The target was a CGGC domain-containing protein.

Target sequence: MPKVLIIACGSYADNQFGCPGDWKCLTGAVEKRGPFANYDDDVKVIGFLKCKCPGRSLIGNIKATKAKVDFDVIHISNCMAKAEPTCKNHDLEKLPAQIEEAIGVKVVVGTHDFG

Starting antibody Fv, numbered sequentially along each chain: VH: DVQLQESGPSLVKPSQTLSLTCSVTGDSITSLHWSWIRKFPGNRLEYMGYVGYDGDTVYNPSLKSRISITRDTSKNQYYLDLNSVTTEDTATYYCANNLGEYWGQGTLVTVSA VL: DIVLTQSPATLSVTPGNSVSLSCRASQSVSMALHWYQQKSHESPRLLIKYALFKASGIPSRFRGRGRGTRFRLSINSVETEDFGMYFCQQAKSDHKTFGGGTKLEIK

This is the structural model for those sequences.
Amino acid sequence: MPKVLIIACGSYADNQFGCPGDWKCLTGAVEKRGPFANYDDDVKVIGFLKCKCPGRSLIGNIKATKAKVDFDVIHISNCMAKAEPTCKNHDLEKLPAQIEEAIGVKVVVGTHDFG
Amino acid sequence: DVQLQESGPSLVKPSQTLSLTCSVTGDSITSLHWSWIRKFPGNRLEYMGYVGYDGDTVYNPSLKSRISITRDTSKNQYYLDLNSVTTEDTATYYCANNLGEYWGQGTLVTVSA
Amino acid sequence: DIVLTQSPATLSVTPGNSVSLSCRASQSVSMALHWYQQKSHESPRLLIKYALFKASGIPSRFRGRGRGTRFRLSINSVETEDFGMYFCQQAKSDHKTFGGGTKLEIK
């Protein structure tokens, strides 16, 4: 059972009921929708991490989480992947590889289908 | 497009230092971790170590007493120095990013008297 | 060191048939297991990263499976361009290690 850490946009997740309030990032994992359908087994979401702009502390916060909780893969939520405005320090084309290099786990962009 | 190219001598005498350069184009050397890997005769691959995007290094423990991996960010190059070589260090040497997505073409280094 | 044992050492196959290559780790590497192809006189080519995920540009006939200590690389309908060496690599520890390889050759 792959252990999943979800990373979400802090600006959206800090709203009154999350972004957009339907929690597809979590139900997608439970119901194996979108990117989660590619796993052979059901997944276990072990954590939910918020990223704040400009994003400089994200890798450090992931390291701190990994020191406390074991996980196999990171999923970047759709709200973070499609954030407007996007954080200036987040290049979504390069960010997954940067996290993979620093942390040593796979990063998947997306938690459900994009529309 | 990220491209890597190894350069250095093809022949080194025993007890000398093997020194190789990897030139990186298409991205800054400060964006990734950069590794050296070698392939011995008989198709055995050995990971030698890396220099990180932050300048820190990690070495294969069996090589730690004789290996140094350094970089020059102004030239966008990183380097391998392997001290006190023997004929058992004869191999094809590759530079690559640490995730293994980009590789140089490899350079054969023969250690012979 | 984390030891990776690949089997079989050599696999002879007729193009069009499917094959499965095995990699076993001496201790758990979680999902931090990569597969490389290396043809004669070429650099290694990343096929599968983190056990399951195809690298950019890799054909759909390649599939990785497994986690922990047991991993497999499948090639459905082998093509003539697929013959060569296949290596697994663990990246769980800072001291990364390779398996001894499987040679895929024409039957």

All structures and binding outcomes described here were computed, and none came from an experiment.

## Design 1: heavy-chain 98

The prediction for heavy-chain p.Asn98Val, in CDR-H3, was that binding went down. Neither the starting design nor this variant could be placed reliably on the target, so the result could not be traced to contacts. The starting design remained the baseline.

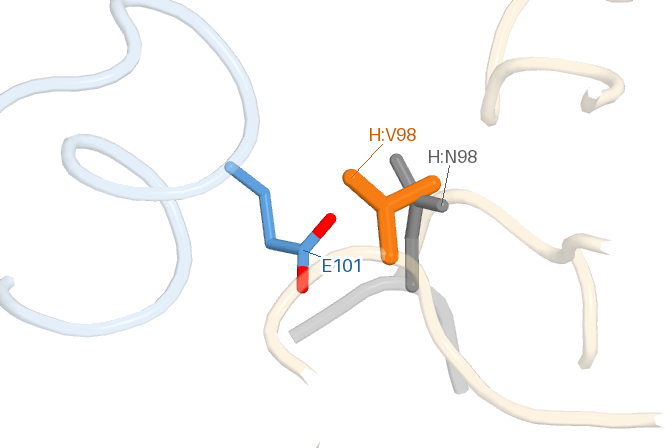
Heavy-chain p.Asn98Val is shown near target Glu101, with the old side chain gray, the new one orange and the target blue. Each close-up shows one of several predicted models, with close polar atoms joined by dashes; the text follows the consensus of the predictions, so the two can differ.

## Design 2: light-chain 30 and 50

Incorporating light-chain p.Ser30Gly in CDR-L1 and p.Tyr50Met in CDR-L2 was predicted to reduce affinity. The replacements removed a hydroxyl group and an aromatic side chain, but the binding position was uncertain both before and after, leaving the cause unresolved. Neither was kept.

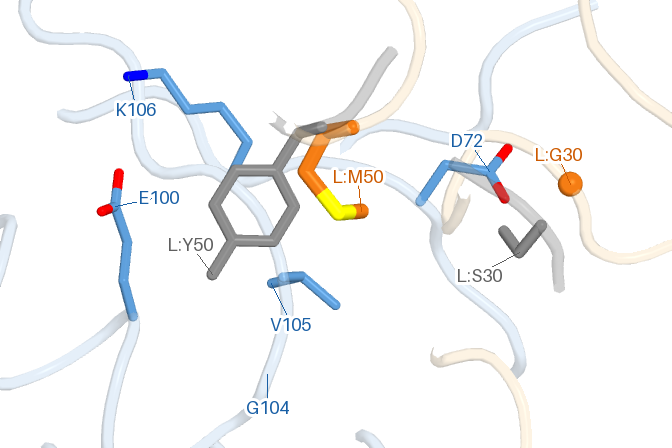
Light-chain p.Ser30Gly and p.Tyr50Met are shown with target Asp72, Glu100, Gly104, Val105 and Lys106.

## Design 3: light-chain 49

Light-chain p.Lys49Asn, in the framework just before CDR-L2, was flagged as probably binding more tightly than the baseline. The antibody now took up a well-defined position, with Asn49 hydrogen-bonded to target Lys106 in a loop. The original lysine may have repelled this target residue, whereas a shorter, neutral amide could accept a hydrogen bond from it. This design became the baseline.

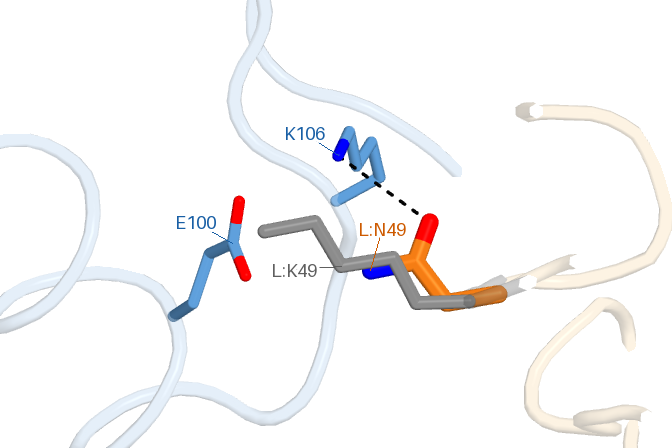
Light-chain p.Lys49Asn is shown with target Glu100 and Lys106.

## Design 4: light-chain 53

For light-chain p.Phe53Trp, in CDR-L2, predicted binding was essentially flat. Phenylalanine lay against target Tyr39, Lys106 and Val108, and tryptophan kept these contacts while also reaching Asn38. The backbone of light-chain Leu52 gained a hydrogen bond to that same asparagine, and light-chain Arg67 moved away from the similarly charged target Lys3. These apparent gains brought no net benefit, suggesting that phenylalanine already covered the patch adequately. It was retained.

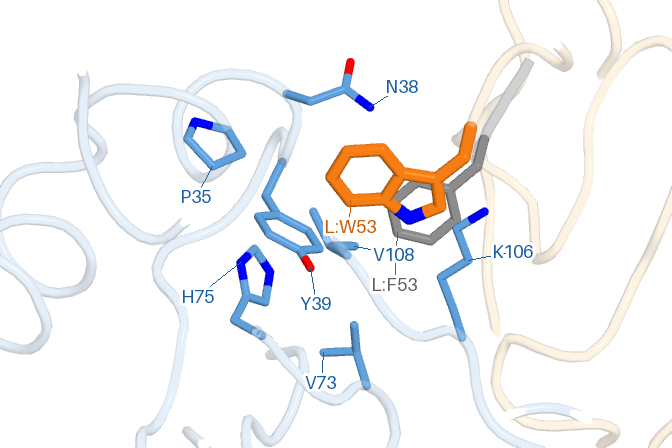
Light-chain p.Phe53Trp is shown with target residues including Asn38, Tyr39, Lys106 and Val108.

## Design 5: heavy-chain 31 and 98

Introducing heavy-chain p.Ser31Glu in CDR-H1 together with p.Asn98Arg was not expected to alter affinity appreciably. Where serine had simply rested against target Lys94, Glu31 formed a salt bridge. Asn98 had only grazed target Glu101, whereas arginine lay along it, paired with its charge and hydrogen-bonded to its backbone. Light-chain Arg65 also gained a salt bridge to target Asp40.

However, heavy-chain Asp27 lost its own salt bridge to Lys94, and heavy-chain Leu99 lost contact with target Ala97. Gains and losses along this target helix may have cancelled, and the baseline stood.

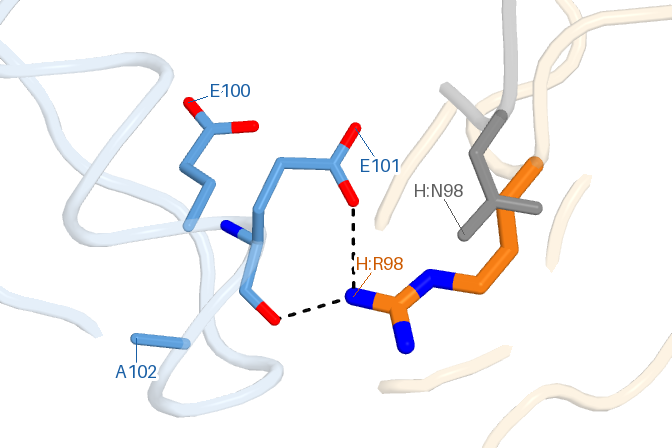
Heavy-chain p.Asn98Arg is shown with target Glu100, Glu101 and Ala102.

## Design 6: heavy-chain 99 and light-chain 50

Heavy-chain p.Leu99Ile, in CDR-H3, combined with light-chain p.Tyr50Trp was flagged as probably binding far more weakly than the baseline. Leu99 had nestled against target Ala97 and Glu101, and Tyr50 against the target loop from Gly104 to Lys106. After the replacements, the antibody no longer had a reliable placement. Branching nearer the backbone or a bulkier ring could each have spoiled a close fit, but their effects could not be separated. Both were discarded.

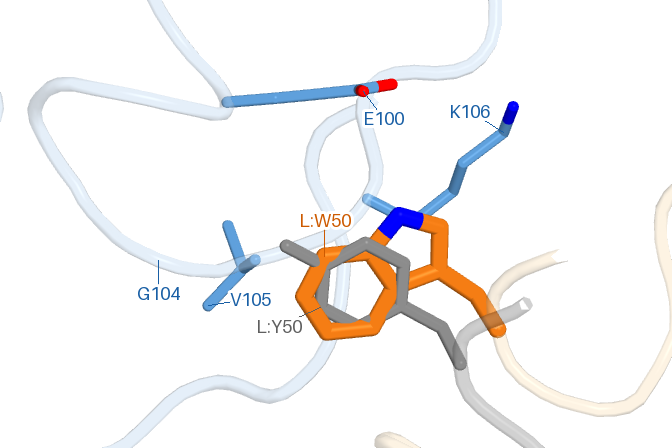
Light-chain p.Tyr50Trp is shown with target Glu100, Gly104, Val105 and Lys106.

## Design 7: light-chain 30 and 50

With light-chain p.Ser30Leu and p.Tyr50Lys, predicted binding fell sharply. Ser30 had hydrogen-bonded to target Asp72, which a leucine side chain cannot do, and lysine lacked the flat ring with which Tyr50 had covered the Gly104 to Lys106 loop. The placement again became uncertain, and the pair was dropped. Methionine, tryptophan and lysine at position 50 had now all appeared in poorer designs, suggesting a preference for tyrosine, although each had been accompanied by another replacement.

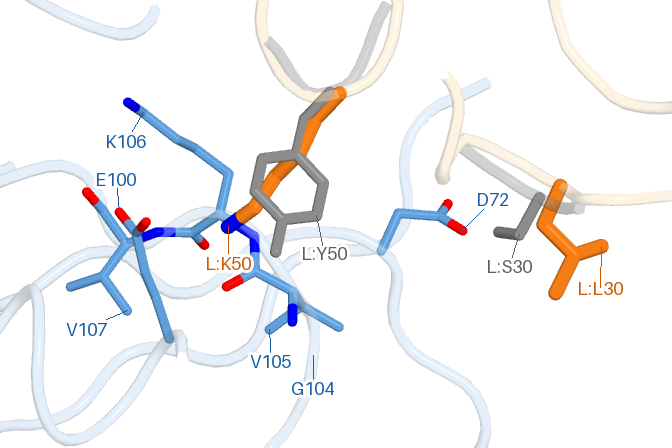
Light-chain p.Ser30Leu and p.Tyr50Lys are laid onto the earlier design's pose, with target residues including Asp72 and Gly104 to Val107.

## Design 8: heavy-chain 31 and 32

Incorporating heavy-chain p.Ser31Asp and p.Leu32His, both in CDR-H1, was predicted to boost affinity. Asp31 turned the serine's simple contact with target Lys94 into a salt bridge. Leu32 had only brushed target Ala97, whereas histidine lay against Glu101 and hydrogen-bonded to it. Light-chain Arg65 also paired with target Asp40.

Unlike in design 5, the salt bridge from heavy-chain Asp27 was not lost. Polar side chains plausibly suited the charged face of this helix, although neither replacement could be credited alone. Both entered the baseline.

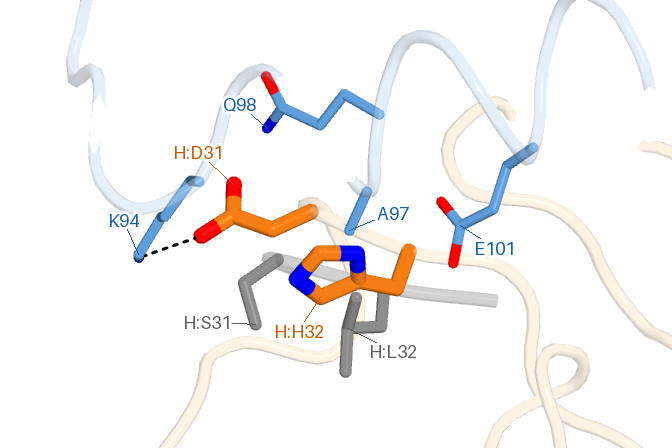
Heavy-chain p.Ser31Asp and p.Leu32His are shown with target Lys94, Ala97, Gln98 and Glu101.

## Design 9: light-chain 30 and 94

Light-chain p.Ser30Lys with p.Asp94Ser, the latter in CDR-L3, was flagged as probably tighter in binding than the baseline. Ser30 by now made only marginal contact with target Asp72. The longer, positive lysine formed salt bridges with both Asp70 and Asp72 in this acidic loop, despite approaching the positive target Lys66. Position 94 had no persistent contact before or after. The salt bridges were the more evident explanation, but removing the aspartate's charge may also have mattered. Both replacements were carried forward.

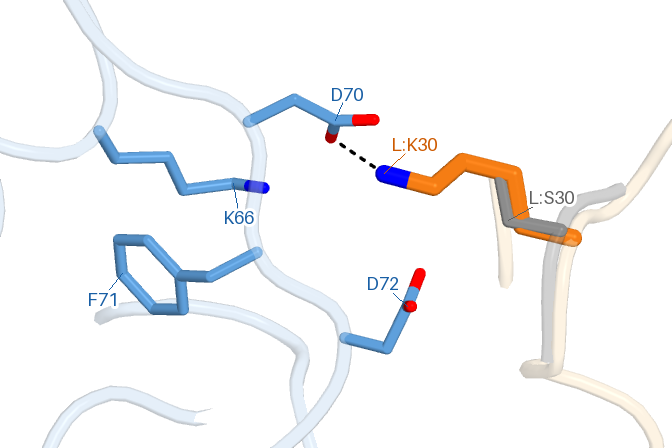
Light-chain p.Ser30Lys is shown with target Lys66, Asp70, Phe71 and Asp72.

## Design 10: heavy-chain 98

The prediction for heavy-chain p.Asn98Phe was that binding went up. Asparagine made no lasting contact in this baseline, whereas phenylalanine lay against target Glu101. The improvement came even though light-chain Lys30 lost its salt bridge to target Asp72. A broad ring may have covered the nonpolar part of the glutamate side chain. Hydrophobicity alone seemed insufficient, since the smaller valine had fared poorly, albeit in the starting design. Phe98 joined the baseline.

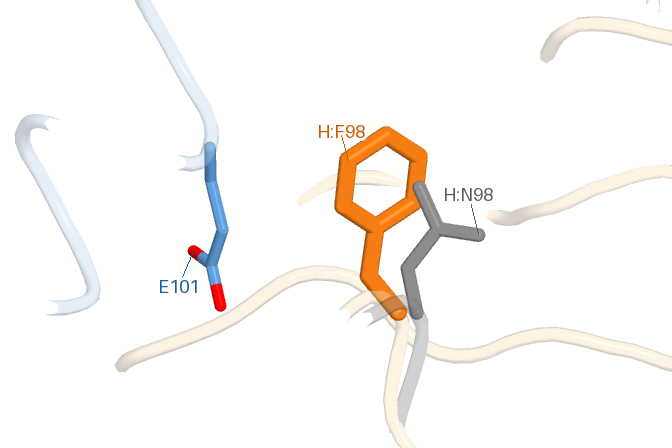
Heavy-chain p.Asn98Phe is shown with target Glu101.

## Design 11: heavy-chain 57

Introducing heavy-chain p.Thr57Val, in CDR-H2, left the expected affinity about the same. Neither residue engaged the target consistently, so exchanging a hydroxyl for a methyl group presumably had little bearing on the interface. Threonine was retained.

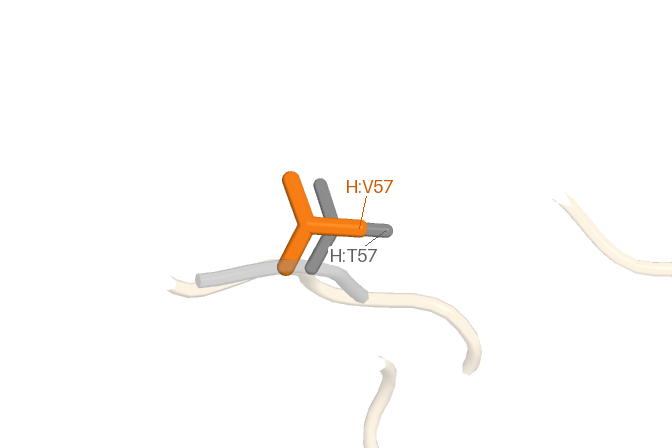
Heavy-chain p.Thr57Val is shown, with no target residue close enough to be drawn.

## Design 12: heavy-chain 33 and light-chain 55

Heavy-chain p.His33Tyr in CDR-H1, paired with light-chain p.Ala55Val in CDR-L2, was flagged as probably weaker in binding than the baseline. Tyr33 preserved the backbone hydrogen bond to target Glu101 but lost the histidine's close fit against that residue. Nearby, heavy-chain Asp31 lost its packing and salt bridge with target Lys94, along with its backbone hydrogen bond to Gln98. Light-chain position 55 had no stable contact in either form, so the larger ring may have been what unsettled CDR-H1. Neither replacement was kept.

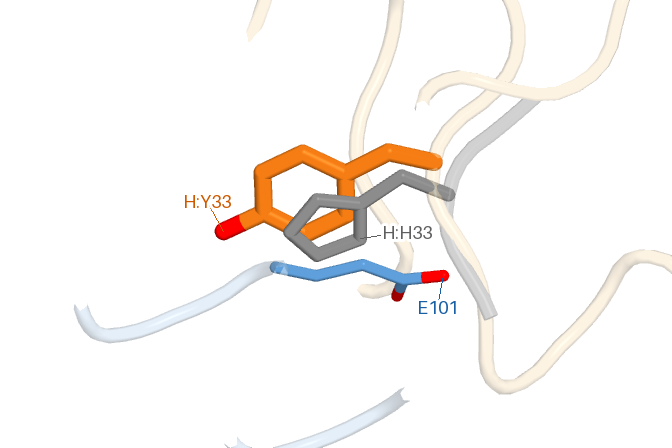
Heavy-chain p.His33Tyr is shown with target Glu101.

## Design 13: heavy-chain 33 and light-chain 52

For heavy-chain p.His33Tyr with light-chain p.Leu52Ala, in CDR-L2, predicted binding went down. This time tyrosine kept both the backbone hydrogen bond and the packing at target Glu101, yet heavy-chain Asp31 again ceased to lie against target Lys94. Light-chain position 52 made no sustained contact before or after. The recurring disturbance at Asp31 pointed towards Tyr33, and the baseline was unchanged.

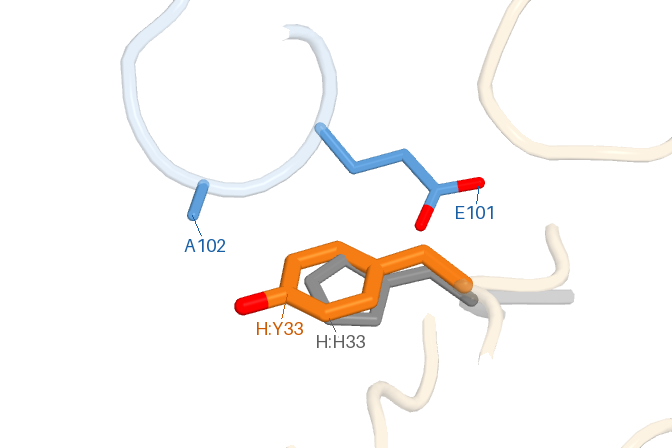
Heavy-chain p.His33Tyr is shown with target Glu101 and Ala102.

## Design 14: light-chain 52 and 55

Incorporating light-chain p.Leu52Ala and p.Ala55Val together was predicted to leave affinity largely unaltered. Neither position held a contact with the target, and light-chain Lys30 moved away from target Lys66 without evident benefit. The pair was not adopted, but its neutrality strengthened the inference that heavy-chain p.His33Tyr had caused the declines in designs 12 and 13.

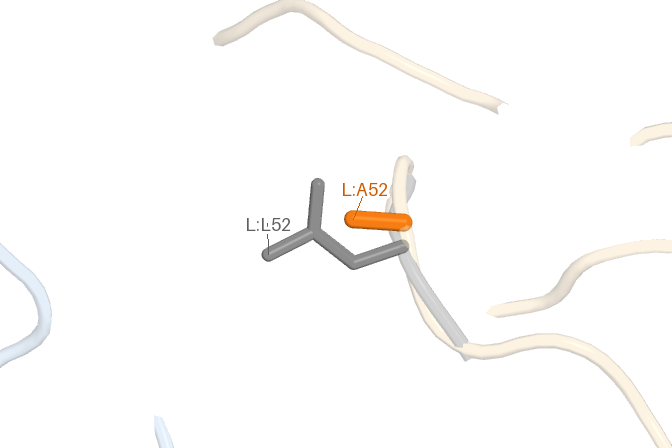
Light-chain p.Leu52Ala is shown, with no target residue close enough to be drawn.

## Design 15: light-chain 91

Light-chain p.Ala91Ser, in CDR-L3, was flagged as probably indistinguishable from the baseline in binding. Neither alanine nor serine maintained a target contact. Light-chain Met31 and Phe53 gained contacts with target Val73, on a strand, and light-chain Lys30 drew away from target Lys66, but these indirect shifts did not amount to an improvement. Alanine stayed.

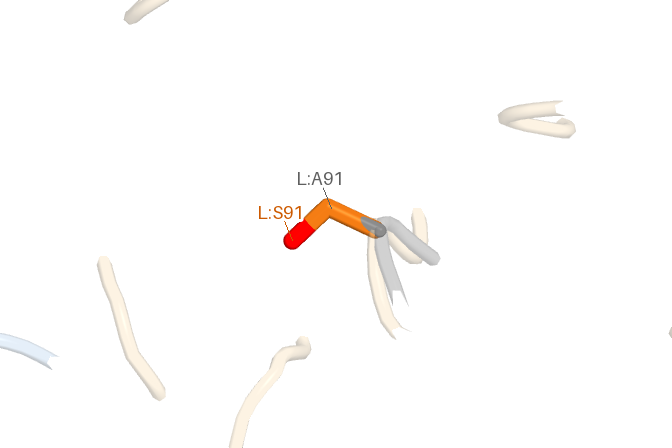
Light-chain p.Ala91Ser is shown, with no target residue close enough to be drawn.

## Design 16: heavy-chain 98

With heavy-chain p.Phe98Pro, predicted binding went down. Proline gave up the phenylalanine's contact with target Glu101 and may also have constrained the CDR-H3 backbone. Light-chain Lys30 regained its salt bridge to target Asp72, and light-chain Arg67 came to rest against target Met1, but these did not compensate. The result mirrored design 10, suggesting that the ring against Glu101 mattered more than the salt bridge to Asp72. Phe98 was retained.

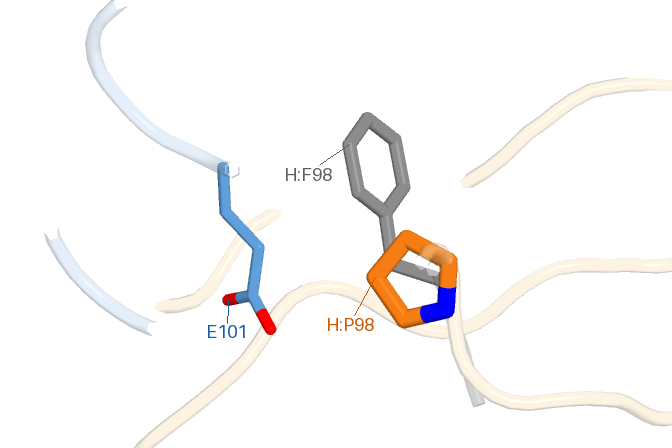
Heavy-chain p.Phe98Pro is shown with target Glu101.

## What the predictions favored

Design 10 was the best overall, with a confidently modelled interface and far better predicted binding than the start. It carried heavy-chain p.Ser31Asp, p.Leu32His and p.Asn98Phe, and light-chain p.Ser30Lys, p.Lys49Asn and p.Asp94Ser.

Its sequence was: VH: DVQLQESGPSLVKPSQTLSLTCSVTGDSITDHHWSWIRKFPGNRLEYMGYVGYDGDTVYNPSLKSRISITRDTSKNQYYLDLNSVTTEDTATYYCANFLGEYWGQGTLVTVSA VL: DIVLTQSPATLSVTPGNSVSLSCRASQSVKMALHWYQQKSHESPRLLINYALFKASGIPSRFRGRGRGTRFRLSINSVETEDFGMYFCQQAKSSHKTFGGGTKLEIK

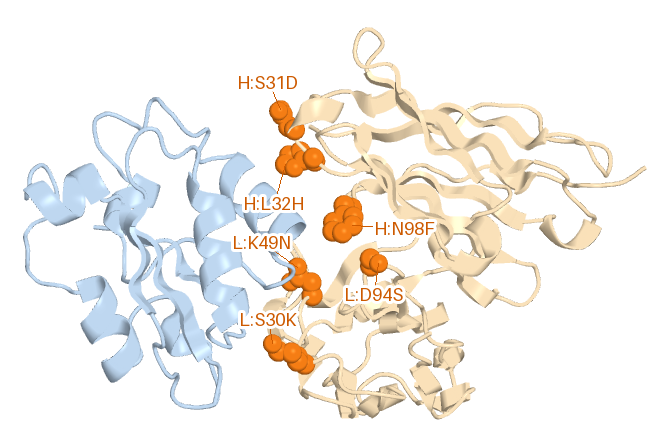
The final complex is shown with the target pale blue, the binder pale orange and the side chains that differ from the start as orange spheres.

Along the target helix from Lys94 to Glu101, the predictions favored acidic side chains at heavy-chain 27 and 31 to pair with Lys94. Around target Glu101, they favored heavy-chain His32 and His33 for hydrogen bonding and packing, an aromatic ring at heavy-chain 98, and Leu99, which also reached target Ala97 and Glu100.

Around target Lys106, the favored light-chain residues were a neutral amide at 49, hydrogen-bonded to Glu100 and Lys106, tyrosine at 50 over the loop, and phenylalanine at 53 against Tyr39, Lys106 and Val108. At the acidic edges, positive light-chain residues fitted, with Lys30 meeting target Asp70 and Arg65 meeting Asp40, while Met31 rested against Asp72.

The predictions argued against lysine at light-chain 49 and valine or proline at heavy-chain 98. Less directly, because these replacements came in pairs, they disfavored tyrosine at heavy-chain 33, isoleucine at heavy-chain 99 and the loss of light-chain Tyr50. Extra contacts alone did not ensure better predicted binding, and designs that changed only residues out of contact with the target offered no gain.